# Fitting a nanobody to an IrrE N-terminal-like domain

A histidine sits on a helix of this target, an IrrE N-terminal-like domain-containing protein, with an accessible strand edge and a charged loop nearby. Together they formed the site for a 126-residue nanobody. Every structure and binding change described here came from computer prediction, with no laboratory measurement.

Target sequence: MSRRKNKGAKVIWRKLGKERAWGQATIGENLIEIDPRLGAKRQLEVLCHEQGHLTFPEKTEAEIDRLGKDLANLLWAQNYRRVLISPNSKPPRIS

Starting nanobody: QVQLVESGGGLVQAGDSLRLSCAASGRTSSIKIMAWFRQAPGKEREFVAAITWSSHVLYYADSVRGRFTISKDNAKNTVNLRMNSLKSEDTAIYYCAAIRRNTTNPDKYLSAVDYWGQGTQVTVSS

Folding the sequences together gives this model.
């Protein structure tokens, strides 16, 4: 299999008001676009949903919607949260 | 039955941009995918771009990736194709198409088309 590891889908965070959507996926470009105005849990759900479309392009919208909701609920319950990290920030030293 | 009407075609210079629009009317509730195809003289009709109607999943042919953008407005039953950085190779009749079944394989989109528009000519001069 390929040597070059896939770092995951490219995610662009931008307003999608003109698209009238909270997220969109472009097959073949491994691209997710997601509206940052959503609340944090909804952002996670949409991220999971759009990744579902990229991973399983032949699945129905209903199947992808269930996958996205189930993953988002699981990850949220386990306290996974999106953190915006400045490139110049140093994390505290913790042992 | 569904009627599809394209607009926005014309003559432009290489490097220019153009925006095509397709209005759908009639019994549109069963449409799952809207797509653009094109046919150059002496060539077979080929896939350009597609967007799912109830979600926002996009596909592009390799030859237009990065230059063309498909979009939709469900409230107006329209689909649009913005074409940037046009080349002489983009000269063709552009057709709007509607597909009633959900499929993600672009090689099968042509055979899956249920309704075609009349086409709009795009000519890109050097």
């Amino acid at each position: 299999m390929s040597r070059r590891k896939n770092k995951g889908a490219k995610v662009i965070w931008r307003k999608l008001g003109k698209e009238r959507a909270w997220g969109q996926a472009t097959i073949g470009e491994n691209l997710i676009e997601i509206d940052p105005r959503l609340g944090a849990k909804r952002q996670l759900e949409v991220l999971c949903h759009e990744q579902g479309h990229l991973t399983f392009p032949e699945k129905t919208e209903a199947e992808i919607d269930r996958l996205g909701k189930d993953l988002a609920n699981l990850l949220w319950a386990q306290n996974y949260r999106r953190v915006l990290i400045s490139p110049n920030s140093k994390p505290p030293r913790i042992s | 039955q569904v009627q599809l009407v394209e607009s926005g075609g014309g003559l432009v210079q290489a490097g220019d941009s153009l925006r095509l629009s397709c209005a759908a009317s009639g019994r549109t509730s069963s449409i799952k995918i809207m797509a653009w195809f094109r046919q150059a003289p002496g060539k077979e009709r080929e896939f350009v771009a597609a967007i799912t109607w109830s979600s926002h999943v996009l596909y592009y042919a390799d030859s237009v990736r990065g230059r063309f953008t498909i979009s939709k407005d469900n409230a107006k039953n329209t689909v649009n194709l913005r074409m940037n950085s046009l080349k002489s190779e983009d000269t063709a009749i552009y057709y709007c198409a509607a597909i009633r079944r959900n499929t993600t394989n672009p090689d099968k989109y042509l055979s899956a088309v249920d309704y075609w528009g009349q086409g709009t000519q795009v000519t890109v001069s050097s």

Numbering runs sequentially along each chain, without an antibody numbering scheme. At the start, the nanobody's CDR2 loop paired with the target strand, its His56 and Leu58 making backbone hydrogen bonds to target Ala25 and Ile27. Binder Val57 rested against that histidine, target His53, while binder Thr104 in CDR3 reached target Pro57.

A script chose the substitutions, all in the nanobody, and applied each pair to the best sequence so far, called the working design.

## 1. Thr52 to Arg, Asn102 to Leu

Neither Thr52 in CDR2 nor Asn102 in CDR3 had a steady hold on the target. The pair gave a likely better binder than the starting nanobody and became the working design. Arg52 hydrogen-bonded to the backbone of target Pro57 and Lys59, while Leu102 grazed the same loop. Arginine's long reach and hydrogen-bond donors plausibly suit exposed backbone carbonyls, though either substitution could have contributed.

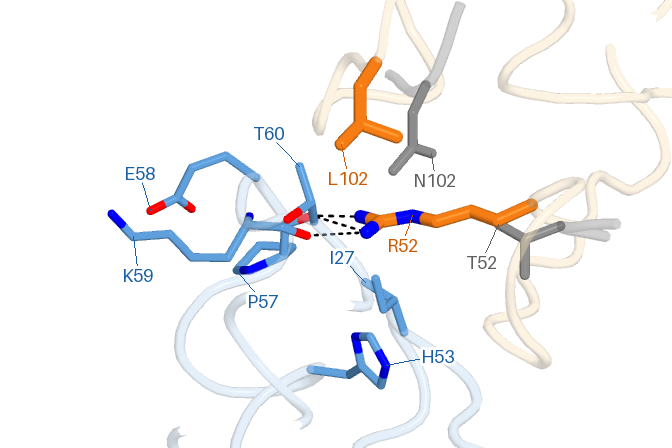
Thr52 to Arg and Asn102 to Leu near target Pro57, Glu58 and Lys59, with old side chains gray, new ones orange and target residues blue. Dashes in these pictures mark polar contacts in a single prediction; the text goes by what most predictions agree on, which may be fewer bonds.

## 2. Lys32 to Ala, Ile33 to Leu

Both CDR1 residues lacked steady target contacts. Predicted binding went down sharply, and the pair was dropped. The model could not place the variant reliably, and the earlier contacts offer no explanation.

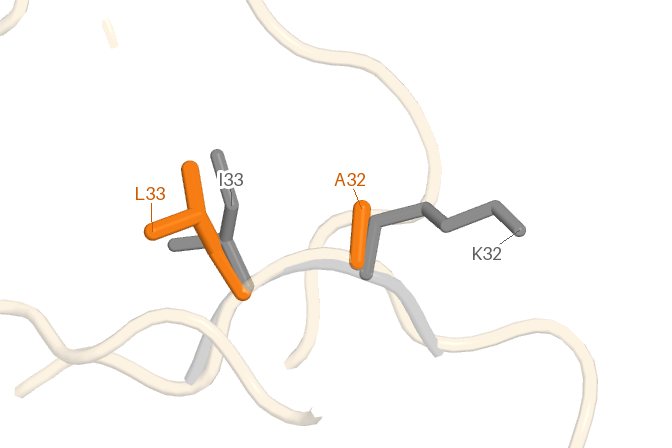
Lys32 to Ala and Ile33 to Leu, laid onto the earlier pose, with no target residue close enough to draw.

## 3. Ser55 to Ala, Arg101 to Pro

Ser55 in CDR2 lay against target Glu61, while Arg101 in CDR3 had no regular partner. With these substitutions in place, predicted binding stayed level, and neither was kept. Ala55 only brushed Glu61 and Pro101 made no lasting contact, suggesting that the serine hydroxyl was dispensable.

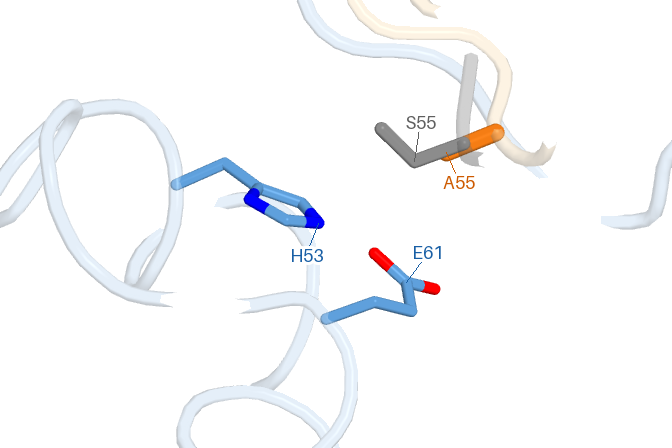
Ser55 to Ala beside target His53 and Glu61.

## 4. Met34 to Val, Arg52 to Thr

Met34 in CDR1 had no steady contact, whereas Arg52 bonded to the backbone of target Pro57 and Lys59. The result was likely a poorer binder than the working design and was discarded. Its placement was uncertain, but threonine is probably too short to replace arginine's bonds.

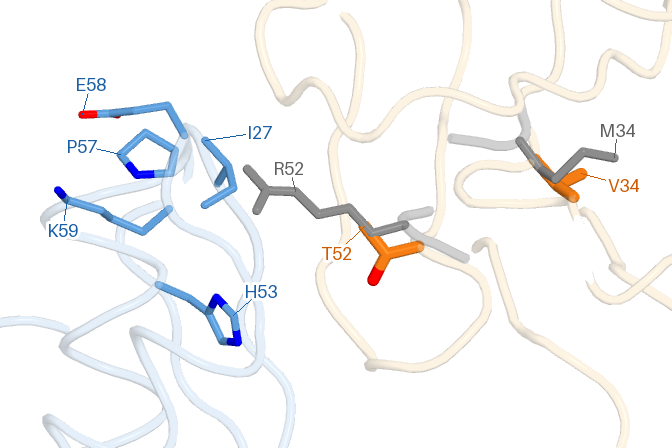
Met34 to Val and Arg52 to Thr, with target His53, Pro57 and Lys59.

## 5. Ser55 to Tyr, Leu58 to Met

Ser55 touched target Glu61, and Leu58 in CDR2 paired with the strand while leaning on target Thr26. Computed binding went down steeply, so the working design stood. No dependable pose emerged. Tyrosine may have crowded a space suited to small residues, or flexible methionine may have fitted the strand less well.

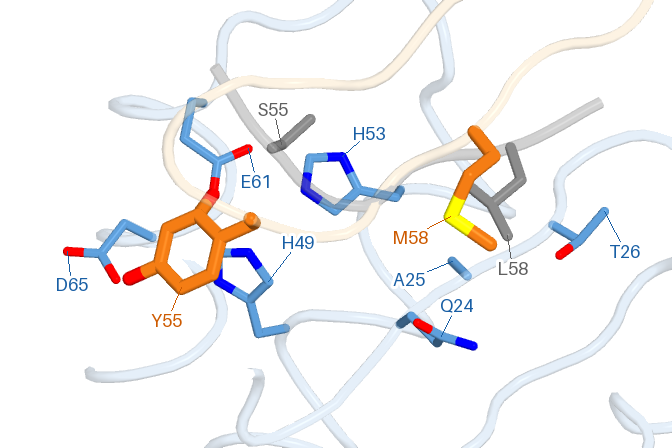
Ser55 to Tyr and Leu58 to Met, with target Gln24, Thr26, His53 and Glu61.

## 6. Arg52 to Lys, His56 to Phe

Arg52 held the target loop, while His56 hydrogen-bonded to the backbone of target Glu19 and Ala25 and nestled against Ala21 and Gln24. With both replaced, predicted binding fell a long way, and the pair was rejected. The pose was unreliable. Lysine lacks arginine's broad bonding group and phenylalanine's ring has no polar atoms, so either loss could have mattered.

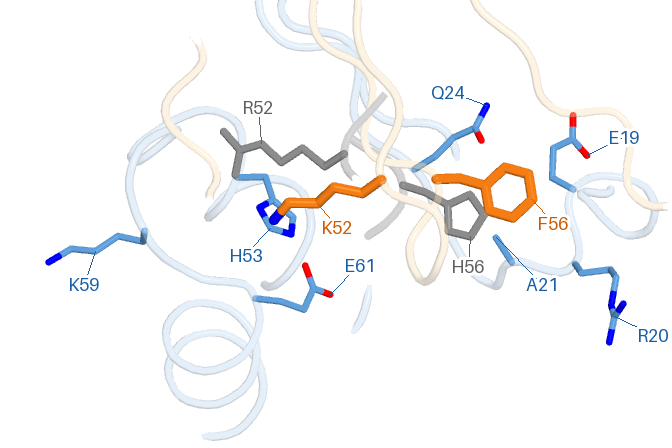
Arg52 to Lys and His56 to Phe, with target Glu19, Ala21, Gln24 and Lys59.

## 7. Ser54 to Ala, His56 to Met

Ser54 in CDR2 skimmed target Glu61, and His56 bridged target Glu19 and the strand. This design was predicted to bind more weakly and was set aside. Ala54 still skimmed Glu61. Met56 preserved the strand pairing and packed against target Glu19, Ala21 and Gln24, but the hydrogen bond to Glu19 was gone, suggesting that packing alone could not replace it.

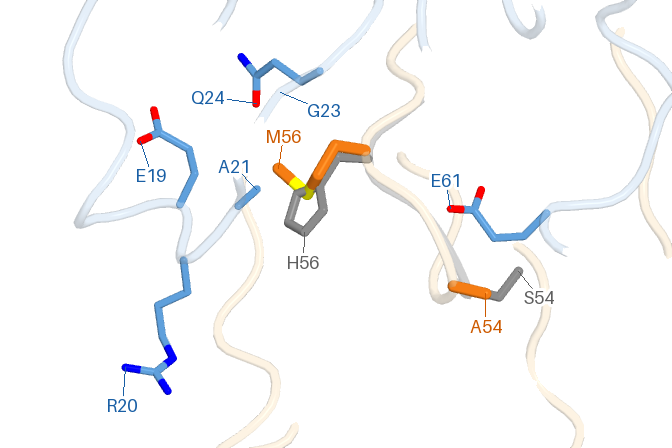
Ser54 to Ala and His56 to Met, with target Glu19, Ala21, Gln24 and Glu61.

## 8. Ser54 to Asp, Tyr109 to Phe

Ser54 lightly touched target Glu61, and Tyr109 in CDR3 had no steady contact. Predicted binding went up substantially, making this the working design. Asp54 sat close to the like-charged Glu61, normally unfavorable, and Phe109 found no partner, so their own contacts do not explain the gain. Elsewhere, binder Leu58 settled against target Gln24 and framework Asp73 against target Arg20, perhaps reflecting a small shift in seating.

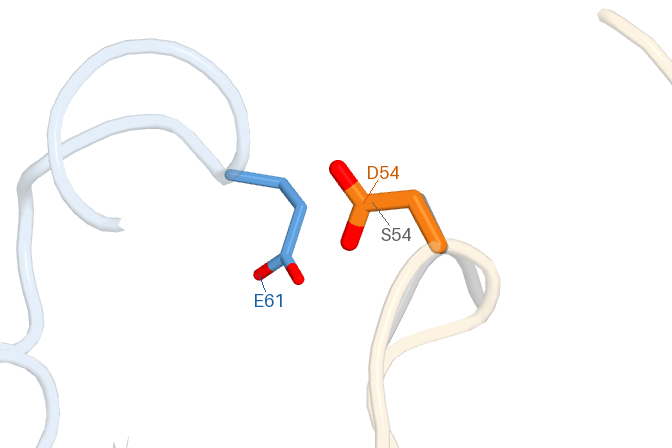
Ser54 to Asp beside target Glu61.

## 9. Arg52 to Tyr, Asp54 to Lys

Arg52 bonded to target Pro57 and Lys59, and Asp54 neighbored target Glu61. With the replacements in place, modelled binding fell sharply, and they were dropped. Tyr52 kept the bond to Pro57 but missed Lys59, and binder Asp73 left target Arg20. Lys54 hardly touched Glu61, so the opposite charge apparently offered little compensation.

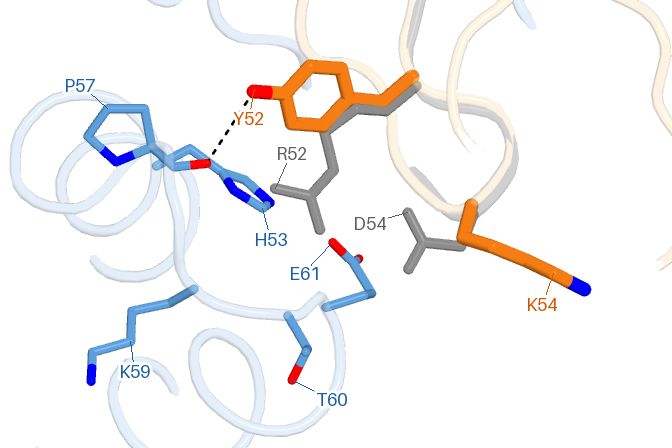
Arg52 to Tyr and Asp54 to Lys, with target Pro57, Lys59 and Glu61.

## 10. Leu58 to Ile, Tyr59 to Phe

Leu58 lay across target Gln24 and Thr26, and Tyr59 in CDR2 rested on target Ile27. The variant was likely on par with the working design, which stayed. Both new residues reproduced the old contacts, and framework Arg65 gained a salt bridge to target Glu29. Similar hydrophobic shapes seemed sufficient here, even without tyrosine's hydroxyl.

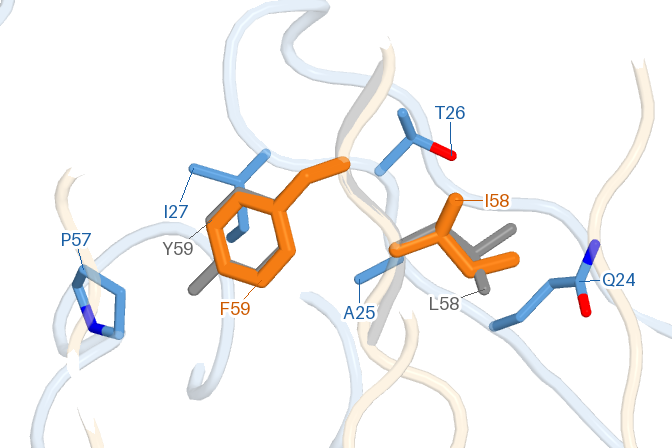
Leu58 to Ile and Tyr59 to Phe, with target Gln24, Thr26 and Ile27.

## 11. Leu58 to Glu, Tyr59 to Phe

The same two residues, covering target Gln24, Thr26 and Ile27, were changed again. Predicted binding went down heavily, no convincing pose remained, and the design was discarded. Only position 58 differed from design 10, which implicates the glutamate. Its charge was probably a poor match for a surface that leucine or isoleucine had covered.

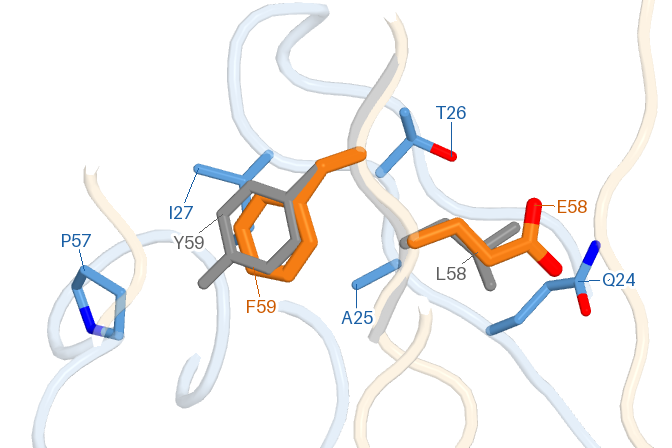
Leu58 to Glu and Tyr59 to Phe, laid onto the earlier pose, with target Gln24, Thr26 and Ile27.

## 12. Asp54 to Gly, Val57 to Ala

Asp54 sat near target Glu61, and Val57 in CDR2 packed against target Ile27 and His53. With both side chains trimmed, computed binding fell steeply, and the pair was rejected. The variant could not be positioned with confidence. Alanine may have left a gap between strand and helix, and glycine may have loosened CDR2.

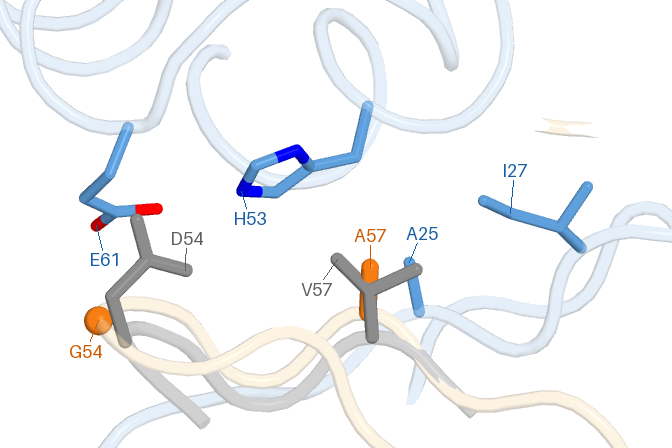
Asp54 to Gly and Val57 to Ala, with target Ile27, His53 and Glu61.

## 13. Ile33 to Leu, Ser55 to Ala

Ile33 had no steady contact, and Ser55 pressed against target Glu61. The combination was a likely better binder and became the working design. Leu33 made no regular contact, Ala55 grazed target His53 and Glu61, and binder Leu102 now packed against target Glu58. Neither substitution can take sole credit, though Leu33's success here casts suspicion on Lys32 to Ala in design 2.

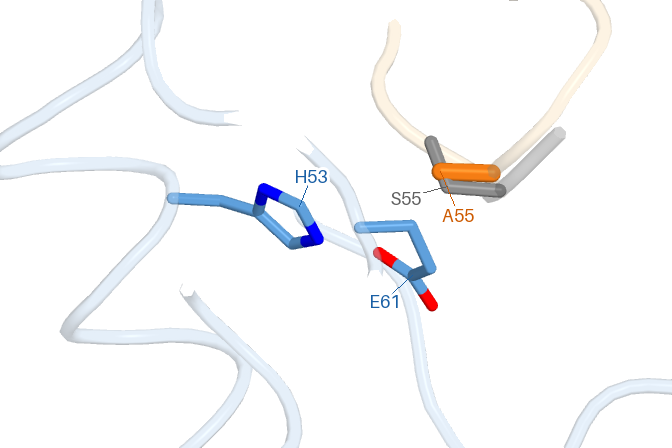
Ser55 to Ala near target His53 and Glu61.

## 14. Arg52 to Asp, Ala55 to Lys

Arg52 gripped the target loop, and Ala55 brushed target His53 and Glu61. Predicted binding went down sharply, so the working design remained. Lys55 packed on His53 and bonded to the backbone of target Lys59, but Asp52 lost touch with the loop, probably being too short and unable to donate to its carbonyls. Binder Asp73 also lost a salt bridge to target Arg20, and binder Thr104 left target Glu58.

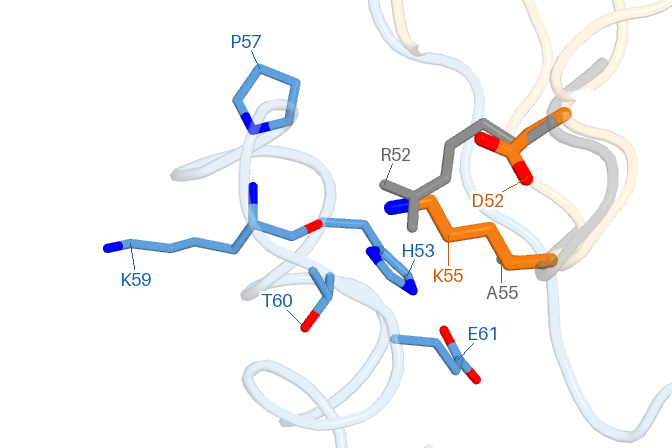
Arg52 to Asp and Ala55 to Lys, with target His53, Pro57, Lys59 and Glu61.

## 15. Arg101 to Pro, Thr103 to Val

Neither CDR3 residue consistently touched the target. With the pair in place, predicted binding stayed level, and it was not adopted. The replacements made no steady contacts either, and the loop apparently tolerated proline's stiffness.

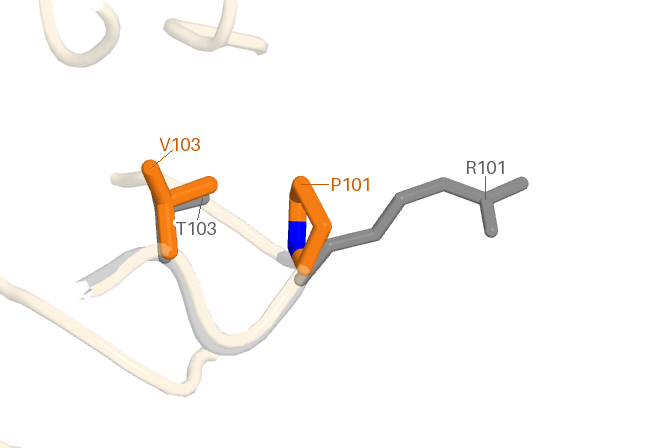
Arg101 to Pro and Thr103 to Val, with no target residue close enough to draw.

## 16. Thr28 to Ile, Asn105 to Asp

Thr28 in CDR1 and Asn105 in CDR3 had no regular target partners. This design was expected to bind about as well as the working design, which was retained. Neither the added hydrophobic surface nor the negative charge engaged the target.

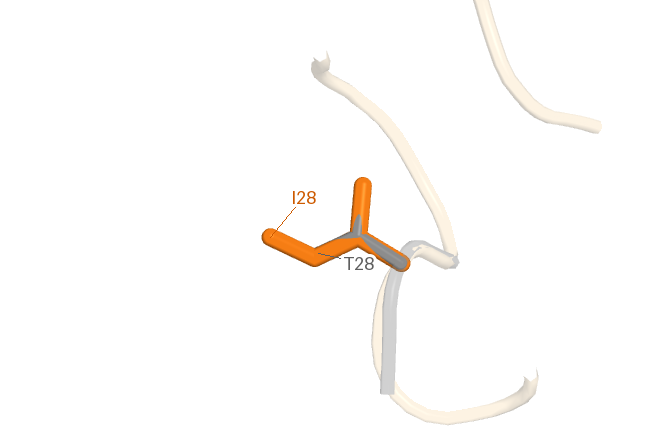
Thr28 to Ile, with no target residue within drawing range.

## 17. Thr28 to Ile, Met34 to Val

Both CDR1 residues lay outside the interface. Predicted binding stayed put, and neither substitution was carried forward. The new residues also stayed clear of the target. Tolerance of Val34 here suggests that losing Arg52 caused the drop in design 4.

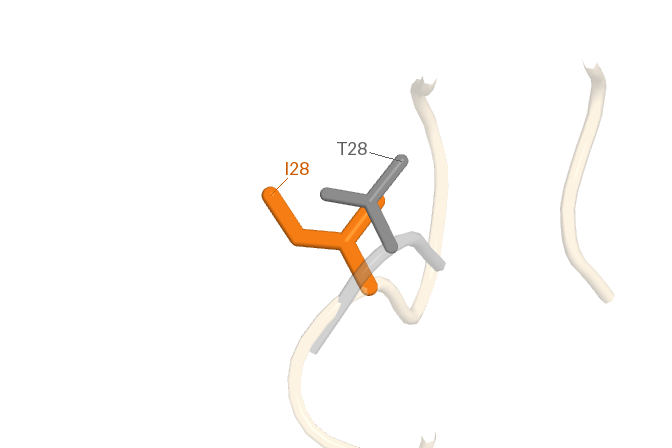
Thr28 to Ile, with no target residue near enough to show.

## 18. Thr103 to Val, Pro106 to Thr

These CDR3 residues made no steady target contact. With both changed, modelled binding held level, and the working design stood. Neither replacement engaged the target, and proline's rigidity seemed unnecessary at position 106.

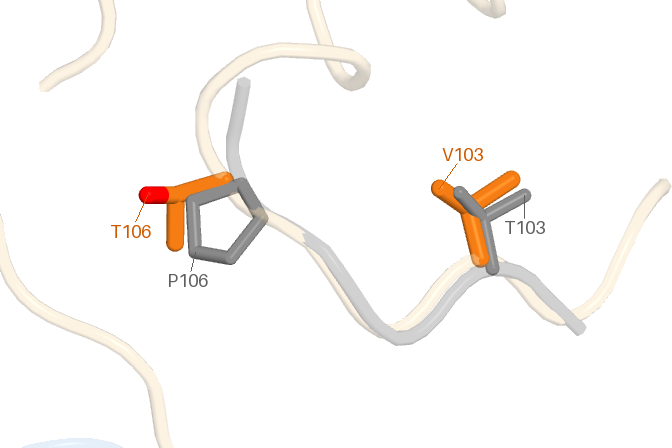
Thr103 to Val and Pro106 to Thr, with no target residue close enough to draw.

## 19. Arg52 to Asn, Ala55 to Ser

Arg52 bonded to target Pro57 and Lys59, while Ala55 lightly touched target His53 and Glu61. The result was likely a far poorer binder and was dropped. Ser55 returned to Glu61, but Asn52 made no steady contact. Serine had served in earlier working designs, so asparagine's short reach is the likelier main cause.

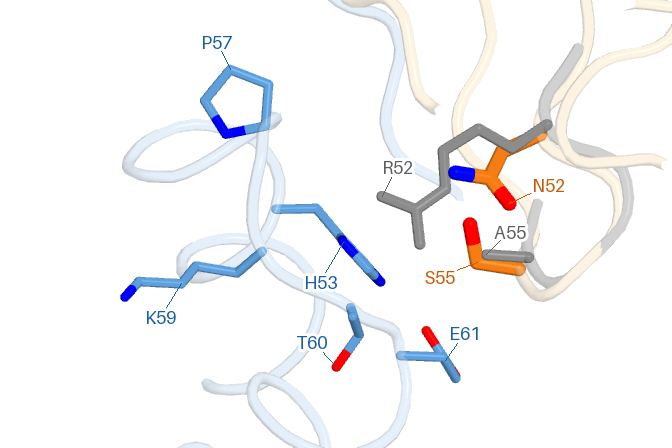
Arg52 to Asn and Ala55 to Ser, with target His53, Pro57, Lys59 and Glu61.

## What this target wants

The best overall was design 13, carrying Leu33, Arg52, Asp54, Ala55, Leu102 and Phe109. It was predicted to bind far better than the starting nanobody, although confidence in its modelled interface was only moderate.

Final nanobody: QVQLVESGGGLVQAGDSLRLSCAASGRTSSIKLMAWFRQAPGKEREFVAAIRWDAHVLYYADSVRGRFTISKDNAKNTVNLRMNSLKSEDTAIYYCAAIRRLTTNPDKFLSAVDYWGQGTQVTVSS

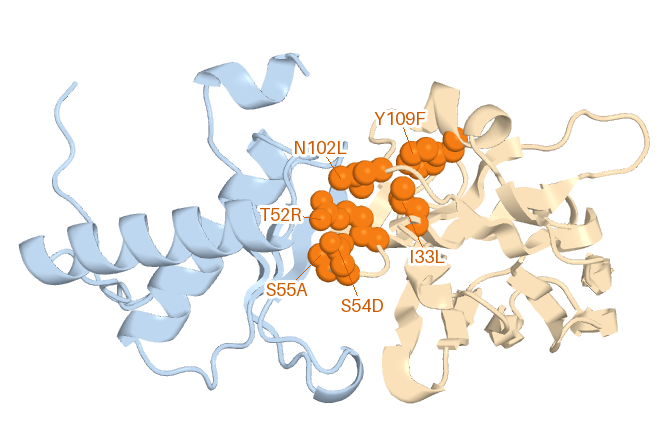
The final complex, with the target pale blue, the nanobody pale orange and side chains that differ from the start as orange spheres.

The predictions favor a CDR2 that pairs with the target strand at Ala25 and Ile27. On the binder, that means a hydrogen-bonding histidine at 56, valine at 57 against target Ile27 and His53, leucine or isoleucine at 58, and an aromatic ring at 59. They also favor Arg52 reaching the backbone of target Pro57 and Lys59: every design that replaced it fared worse, though always alongside another substitution.

Around this core, binder Leu102 and Thr104 covered the target loop, framework Tyr60 rested on target Thr26, and framework Arg65 and Asp73 formed salt bridges with target Glu29 and Arg20. The predictions lean toward a small residue at binder position 55 and toward keeping Asp54 with Phe109, and Leu33 with Ala55, since those gains arrived in pairs. They argue against glutamate at 58 and, less directly, against a nonpolar residue at 56, shrinking Val57 or removing Lys32.